# Reviewing a nanobody against a Bacillota HEPN domain protein

Target HEPN domain protein sequence: MDLASAEHLLNMHPTPMEVICYHCQQSAEKYLKSYLVLRGKNPPKTHDLDELCKLCSETHDGFGKVADHCSDLTAYGVQTRYPMGLTLEERDTSQALNGARAIREFILALAAELAG

Starting nanobody sequence: QVQLQESGGGLVQPGGSLRLSCAASGLTFNKYIIGWFRQAPGKEREFVAMIMIVLGRTDYADSVKGRFTISRDNGKNTVYLQMDSLKPEDTAVYYCAARNYLQEIPSGGLEGLSWGQGTQVTVSS

Predicted starting complex, target first:
């Protein structure tokens, strides 16, 4: 699981911040796409979590609470080695993990409601 | 298609200030990193500053830290470079550059960026 990989990598030195943020973005992407499938939709091929969040919100009005996390995580998924790449700081890894966890918990709660 | 229009260049004395503007069109502003490069005669184009629009995150070349400030105005789709304490070595053509951070850049070079036509900055007594 991408989030478990990100959490394990926090213990490495030097801390691989780009890889951690990438896995956080991938985790959130997969949870949002899984929710769309659960609601009978065909998720688009995209890494843009704002787009996925907007689609998810068409079926549930609670996605506003994770919308900022979706924007941040989309930005953290950018490759940092290119010209004008984002230079990551330790606070970025913390924010990425918090956002990925929040999205996971929110989607799991919604999935549990539908299963009941 | 992305279009970038620079303005604000000119002639200024050492210690003076200029403010460059880069008006962007044909893009979703929040999905871009926008910044500035400069090229002095006989030298390669070098990075100056950037801002990732969605995060407001900035970065600067060491040679300009503390003297230059990049900022954005989302309502006008415009990025500014405030240049203070200008030195003769800041003399160059300044180019606005834009990168969609959702797109992969295959070569990792400068050819994956969108570019403006440049504005001349000359710092001379």
């Amino acid at each position: 699981m991408d989030l478990a990989s990100a959490e394990h990598l926090l213990n490495m030195h030097p801390t691989p911040m780009e890889v951690i943020c990438y896995h956080c973005q991938q985790s959130a992407e997969k949870y949002l796409k899984s929710y769309l499938v659960l609601r009978g939709k065909n998720p688009p091929k995209t890494h843009d979590l704002d787009e996925l969040c907007k689609l998810c919100s068409e079926t549930h009005d609670g996605f506003g609470k994770v919308a900022d996390h979706c924007s941040d995580l989309t930005a953290y998924g950018v490759q940092t080695r290119y010209p004008m790449g984002l230079t990551l700081e330790e606070r970025d890894t913390s924010q990425a993990l918090n956002g990925a966890r929040a999205i996971r918990e929110f989607i799991l709660a919604l999935a549990a409601e539908l299963a009941g | 298609q992305v279009q970038l229009q620079e303005s604000g260049g000119g002639l200024v004395q050492p210690g003076g200030s200029l403010r460059l503007s880069c008006a962007a069109s044909g893009l979703t502003f929040n999905k871009y990193i926008i910044g500035w490069f400069r090229q002095a005669p006989g030298k390669e184009r070098e990075f100056v500053a950037m801002i990732m629009i969605v995060l407001g995150r900035t970065d600067y070349a060491d040679s300009v830290k503390g003297r230059f400030t990049i900022s954005r105005d989302n309502g006008k789709n415009t990025v500014y470079l405030q240049m203070d304490s200008l030195k003769p070595e800041d003399t160059a053509v300044y180019y606005c550059a834009a990168r969609n951070y959702l797109q992969e850049i295959p070569s990792g070079g400068l050819e994956g960026l969108s570019w403006g036509q440049g504005t001349q900055v000359t710092v001379s007594s």

Every structure and binding outcome described here was computed, not measured. Numbering is sequential along each chain and follows no antibody scheme.

The site comprised a helical patch around target A75, a loop running from V78 to T87, and flanking acidic residues. The binder's CDR2 and CDR3 covered the helix, while its I33, F37, M50, A97 and L113 surrounded target M84 in the loop.

## R to K at position 99, Y to K at position 101

This design was predicted to bind far less avidly than the parent sequence. In the binder's CDR3, R99 had hydrogen-bonded to the backbone of target Q79 and M84, and Y101 had rested against target T74, A75 and V78. The variant could not be placed reliably, leaving both lysines' contacts unknown.

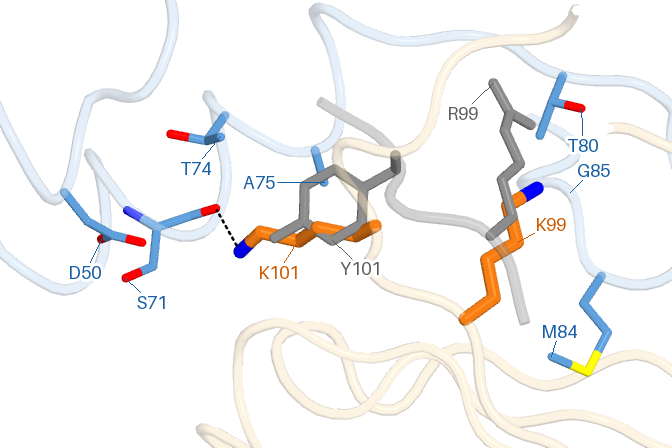
Binder Y to K at position 101 and R to K at position 99, with old side chains gray, new ones orange, and target residues, including T74, A75 and M84, blue. In every panel, a dashed line is a polar contact in that particular model; the description keeps to bonds found in a majority of the models.

## K to F at position 31, L to G at position 55

Predicted affinity declined steeply, and no dependable binding geometry emerged. The changes removed the CDR1 charge that paired with target D48 and D50, and the CDR2 side chain that covered target D72, A75 and Y76. Either loss could have been responsible.

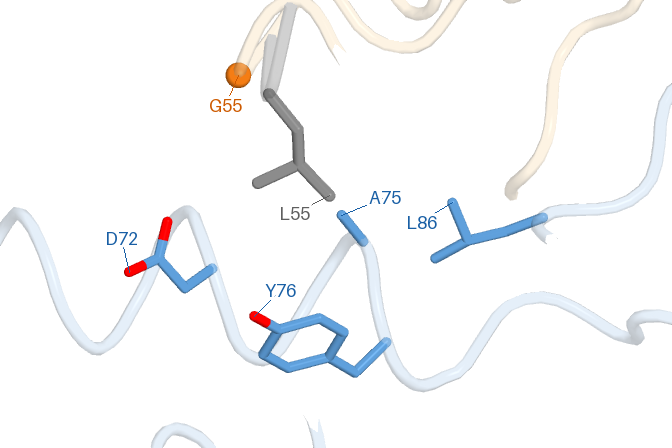
Binder L to G at position 55, overlaid on the parent's pose beside target D72, A75, Y76 and L86.

## I to T at position 105

With this change, the modelled grip stayed about the same, and the parent sequence was retained. The CDR3 threonine still touched target Y82 but lost the backbone hydrogen bond to it. A new bond from binder R57 to the target T87 backbone may have compensated.

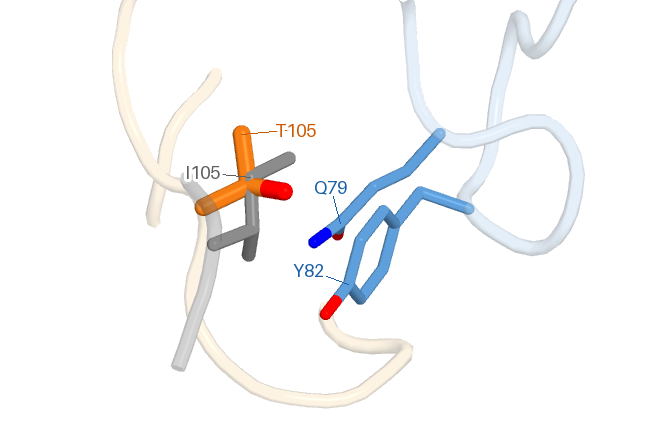
Binder I to T at position 105, with target Q79 and Y82.

## R to Y at position 99, I to P at position 105

This design performed worse than the parent sequence in the predictions. Binder Y99 only grazed target M84, while P105, which lacks an amide hydrogen, stayed against target Y82. Both positions lost their hydrogen bonds to the target loop, a plausible cause of the decline.

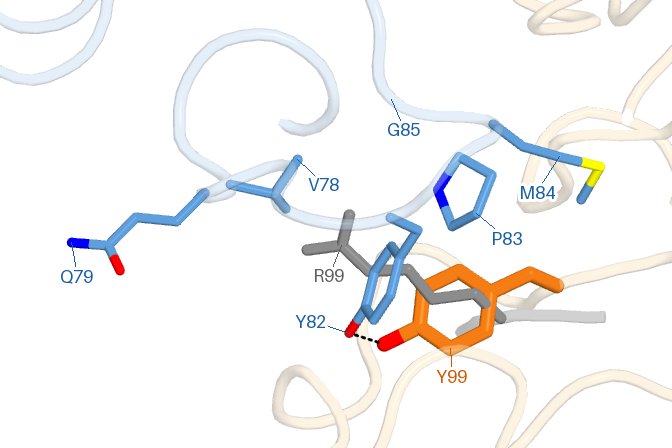
Binder R to Y at position 99, with target loop residues including Q79, Y82 and M84.

## M to F at position 50, G to N at position 108

These changes appeared neutral for computed binding and were not kept. In CDR2, F50 preserved the contact with target M84 and reached G85, suggesting room for a ring. In CDR3, N108 made no lasting target contact.

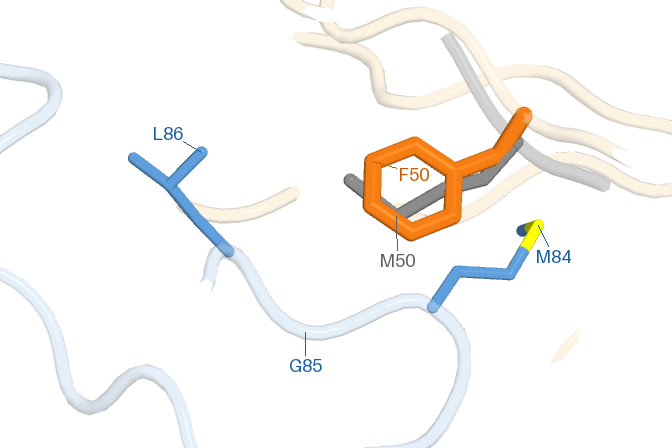
Binder M to F at position 50, with target M84, G85 and L86.

## M to W at position 52, R to I at position 99

This pair impaired predicted binding. In CDR2, W52 added target V78 and Y82 to methionine's contacts with A75 and L86, but binder I99 lost hold of the target. The wider packing apparently did not make up for arginine's hydrogen bonds, though tryptophan's own effect was not isolated.

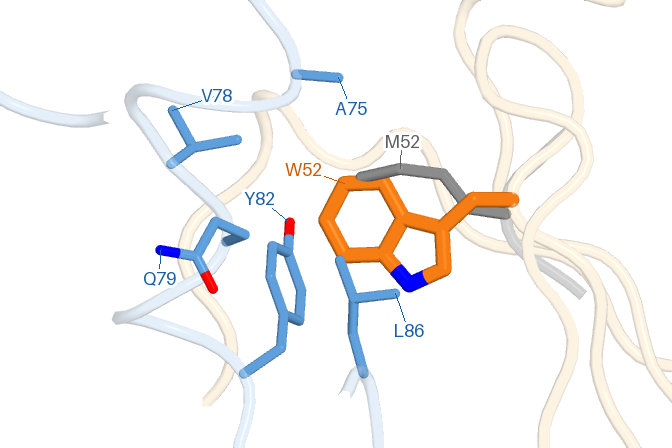
Binder M to W at position 52, with target A75, V78, Q79, Y82 and L86.

## T to S at position 28, I to M at position 34

This design was expected to bind about as well as the parent sequence, which stayed in place. Both CDR1 positions were peripheral before and after: 28 had no steady partner, and 34 only brushed target M84.

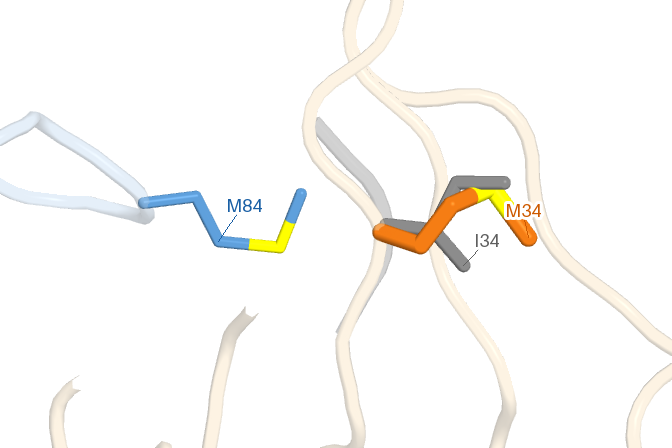
Binder I to M at position 34, with target M84.

## R to K at position 99

Predicted affinity improved, and this design became the parent sequence. Binder K99 kept the hydrogen bond to the target M84 backbone while giving up Q79 and Y82. Binder M50, L55 and L113 gained contacts with target G85, L86 and P83, respectively, so the smaller cation may have let the loop settle closer. In hindsight, the first design probably suffered from K101, alone or in combination with K99.

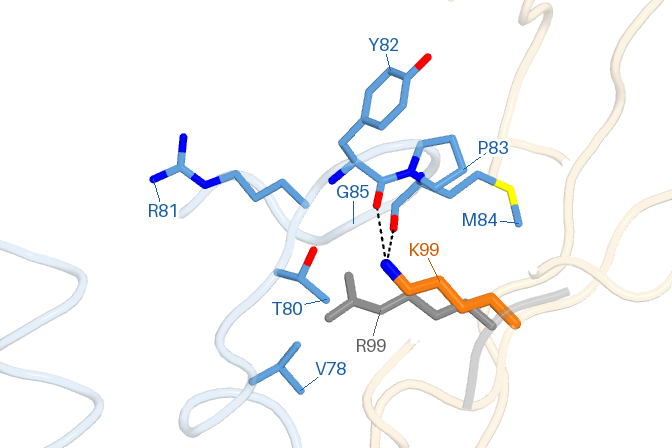
Binder R to K at position 99, with target V78 and T80 through G85.

## Y to F at position 101, S to N at position 107

With these changes, the binder was predicted to grip better, and both were carried forward. Binder F101 covered target T74, A75 and V78 as tyrosine had, while N107 in CDR3, like serine, had no steady contact. This largely nonpolar patch may prefer a ring without a hydroxyl, but neither change was tested alone.

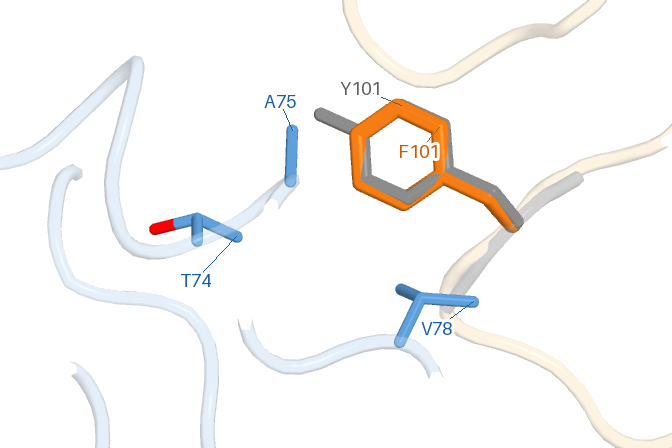
Binder Y to F at position 101, with target T74, A75 and V78.

## G to Y at position 35, F to L at position 101

In the predictions, this design performed far worse than the parent sequence. In CDR1, glycine had scarcely met target M84, whereas Y35 pressed against P83 and M84 and bonded to the P83 backbone. Binder I33 and F37 lost their packing on M84, and K99 its bond there, suggesting that tyrosine crowded the pocket. Binder L101 also lost target T74.

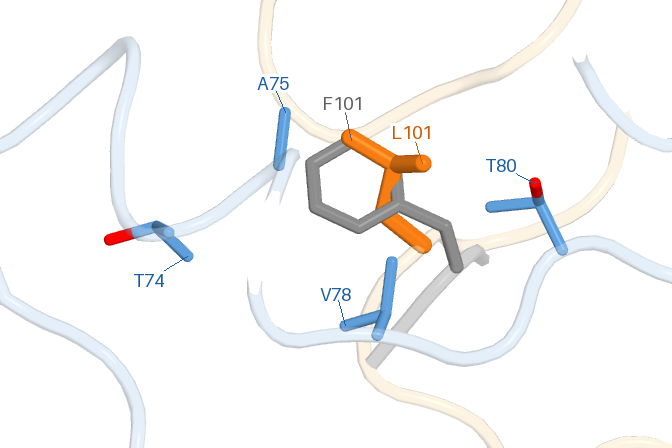
Binder F to L at position 101, with target T74, A75, V78 and T80.

## F to L at position 101, L to V at position 102

These changes appeared to compromise modelled binding severely. Binder L101 only skimmed target T74, A75 and V78, and V102 kept target D48 but lost T74. Shrinking neighbouring CDR3 side chains probably left the helix poorly covered.

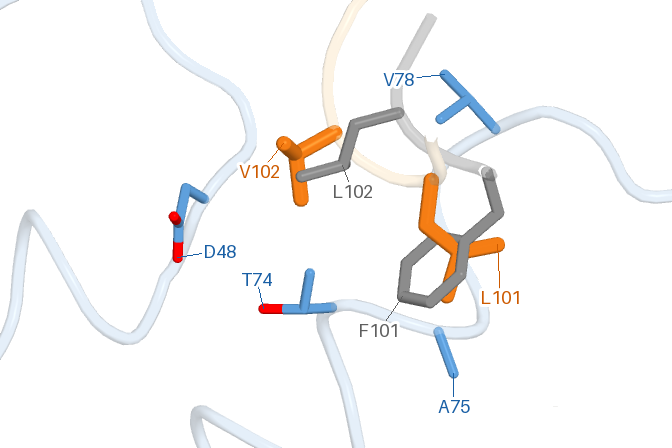
Binder F to L at position 101 and L to V at position 102, with target D48, T74, A75 and V78.

## M to H at position 50, G to R at position 108

This pair improved predicted binding and entered the parent sequence. Binder H50 stayed against target M84 and replaced methionine's packing on G85 with a hydrogen bond to its backbone. Binder K99 shifted its bonding from the target M84 backbone to that of R81 and P83. Binder R108 made no persistent contact, so the reorganised loop bonds seemed the likelier explanation, although the added charge could have contributed.

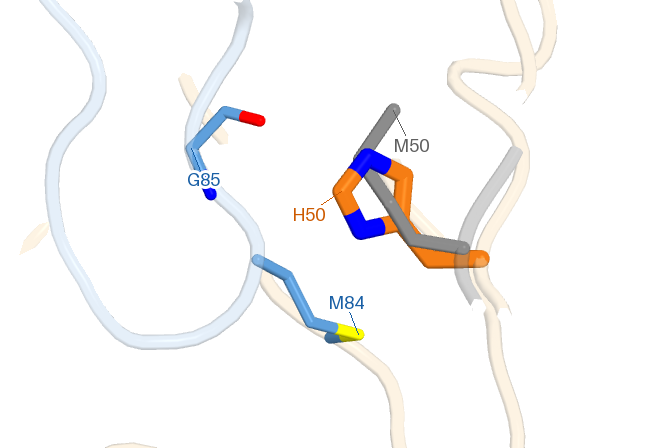
Binder M to H at position 50, with target M84 and G85.

## L to M at position 55, K to V at position 99

This design was predicted to bind far less avidly than the parent sequence. Binder M55 traded target D72 for L86. Binder V99 still touched target M84 but could not reproduce lysine's bonds to R81 and P83, and binder E104 also lost its bond to R81. The result fitted the earlier declines with an uncharged residue at 99, each of which also involved a second change.

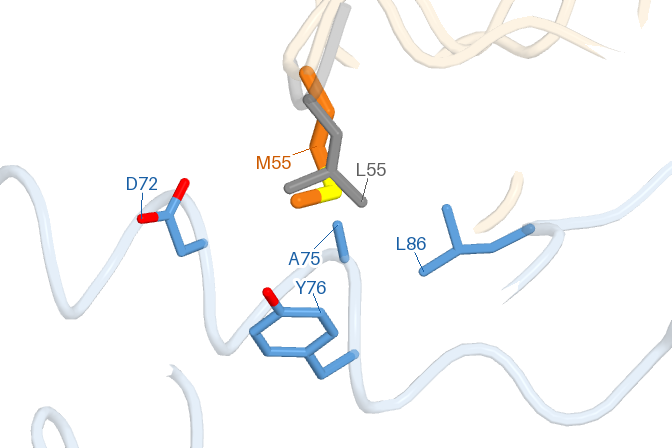
Binder L to M at position 55, with target D72, A75, Y76 and L86.

## H to N at position 50

Computed affinity declined from the parent sequence. Binder N50 reproduced histidine's contacts with target M84 and G85, so local contacts did not explain the drop. Elsewhere, binder K99 lost its backbone partners and I33 lost target T80, hinting that the histidine ring helped position the loop.

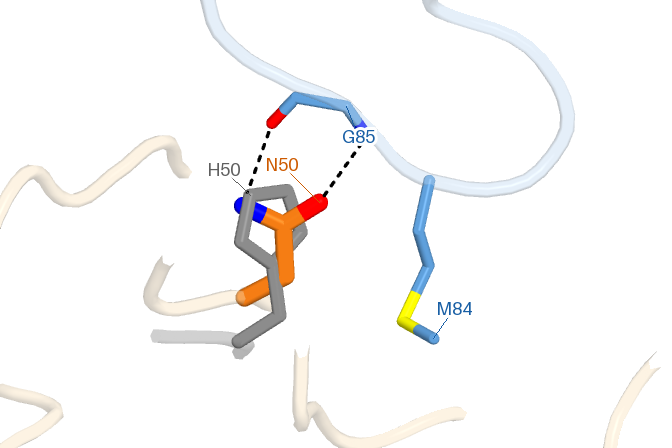
Binder H to N at position 50, with target M84 and G85.

## A to G at position 98, F to L at position 101

With these changes, the modelled grip was far worse. Binder position 98 remained at the fringe of target M84, though glycine may have loosened CDR3. Binder L101 held only target A75, and binder M52 and L102 lost their helix contacts, again suggesting that leucine was a poor substitute for the ring.

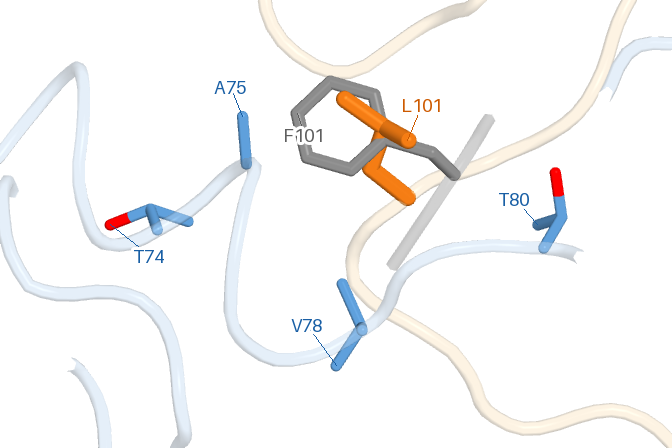
Binder F to L at position 101, with target T74, A75, V78 and T80.

## The final design and what the target wants

The best design came from the changes M to H at position 50 and G to R at position 108, added to the inherited K99, F101 and N107. It was predicted to bind far better than the start, with a confidently modelled interface.

Final sequence: QVQLQESGGGLVQPGGSLRLSCAASGLTFNKYIIGWFRQAPGKEREFVAHIMIVLGRTDYADSVKGRFTISRDNGKNTVYLQMDSLKPEDTAVYYCAAKNFLQEIPNRGLEGLSWGQGTQVTVSS

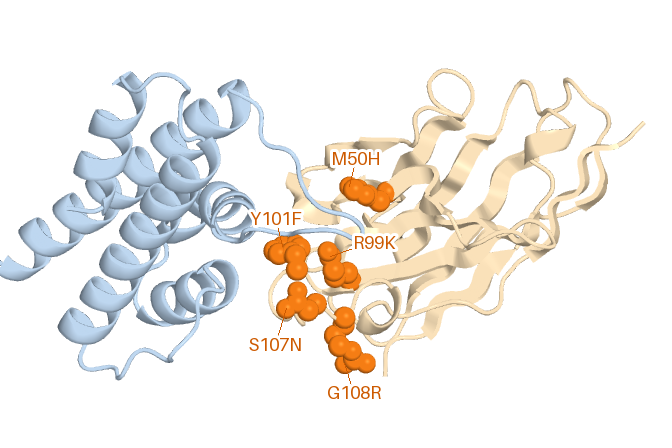
The final complex, with the target pale blue, the binder pale orange and side chains that differ from the start as orange spheres.

At the target loop, the predictions favored enclosing M84 with nonpolar binder residues (I33, F37, L113) while hydrogen-bonding to the nearby backbone. Single changes supported lysine over arginine at binder position 99 and histidine over asparagine at 50.

At the helix, they favored an aromatic ring at binder position 101 over target T74, A75 and V78, supported by hydrophobic binder residues M52, V54, L55 and L102. The best design also retained salt bridges from binder K31 to target D48 and D50, and from binder R57 to target D92.

The predictions disfavored binders with uncharged residues at 99, leucine or lysine at 101, tyrosine at 35, or F31 together with G55, although all of that evidence came from paired changes.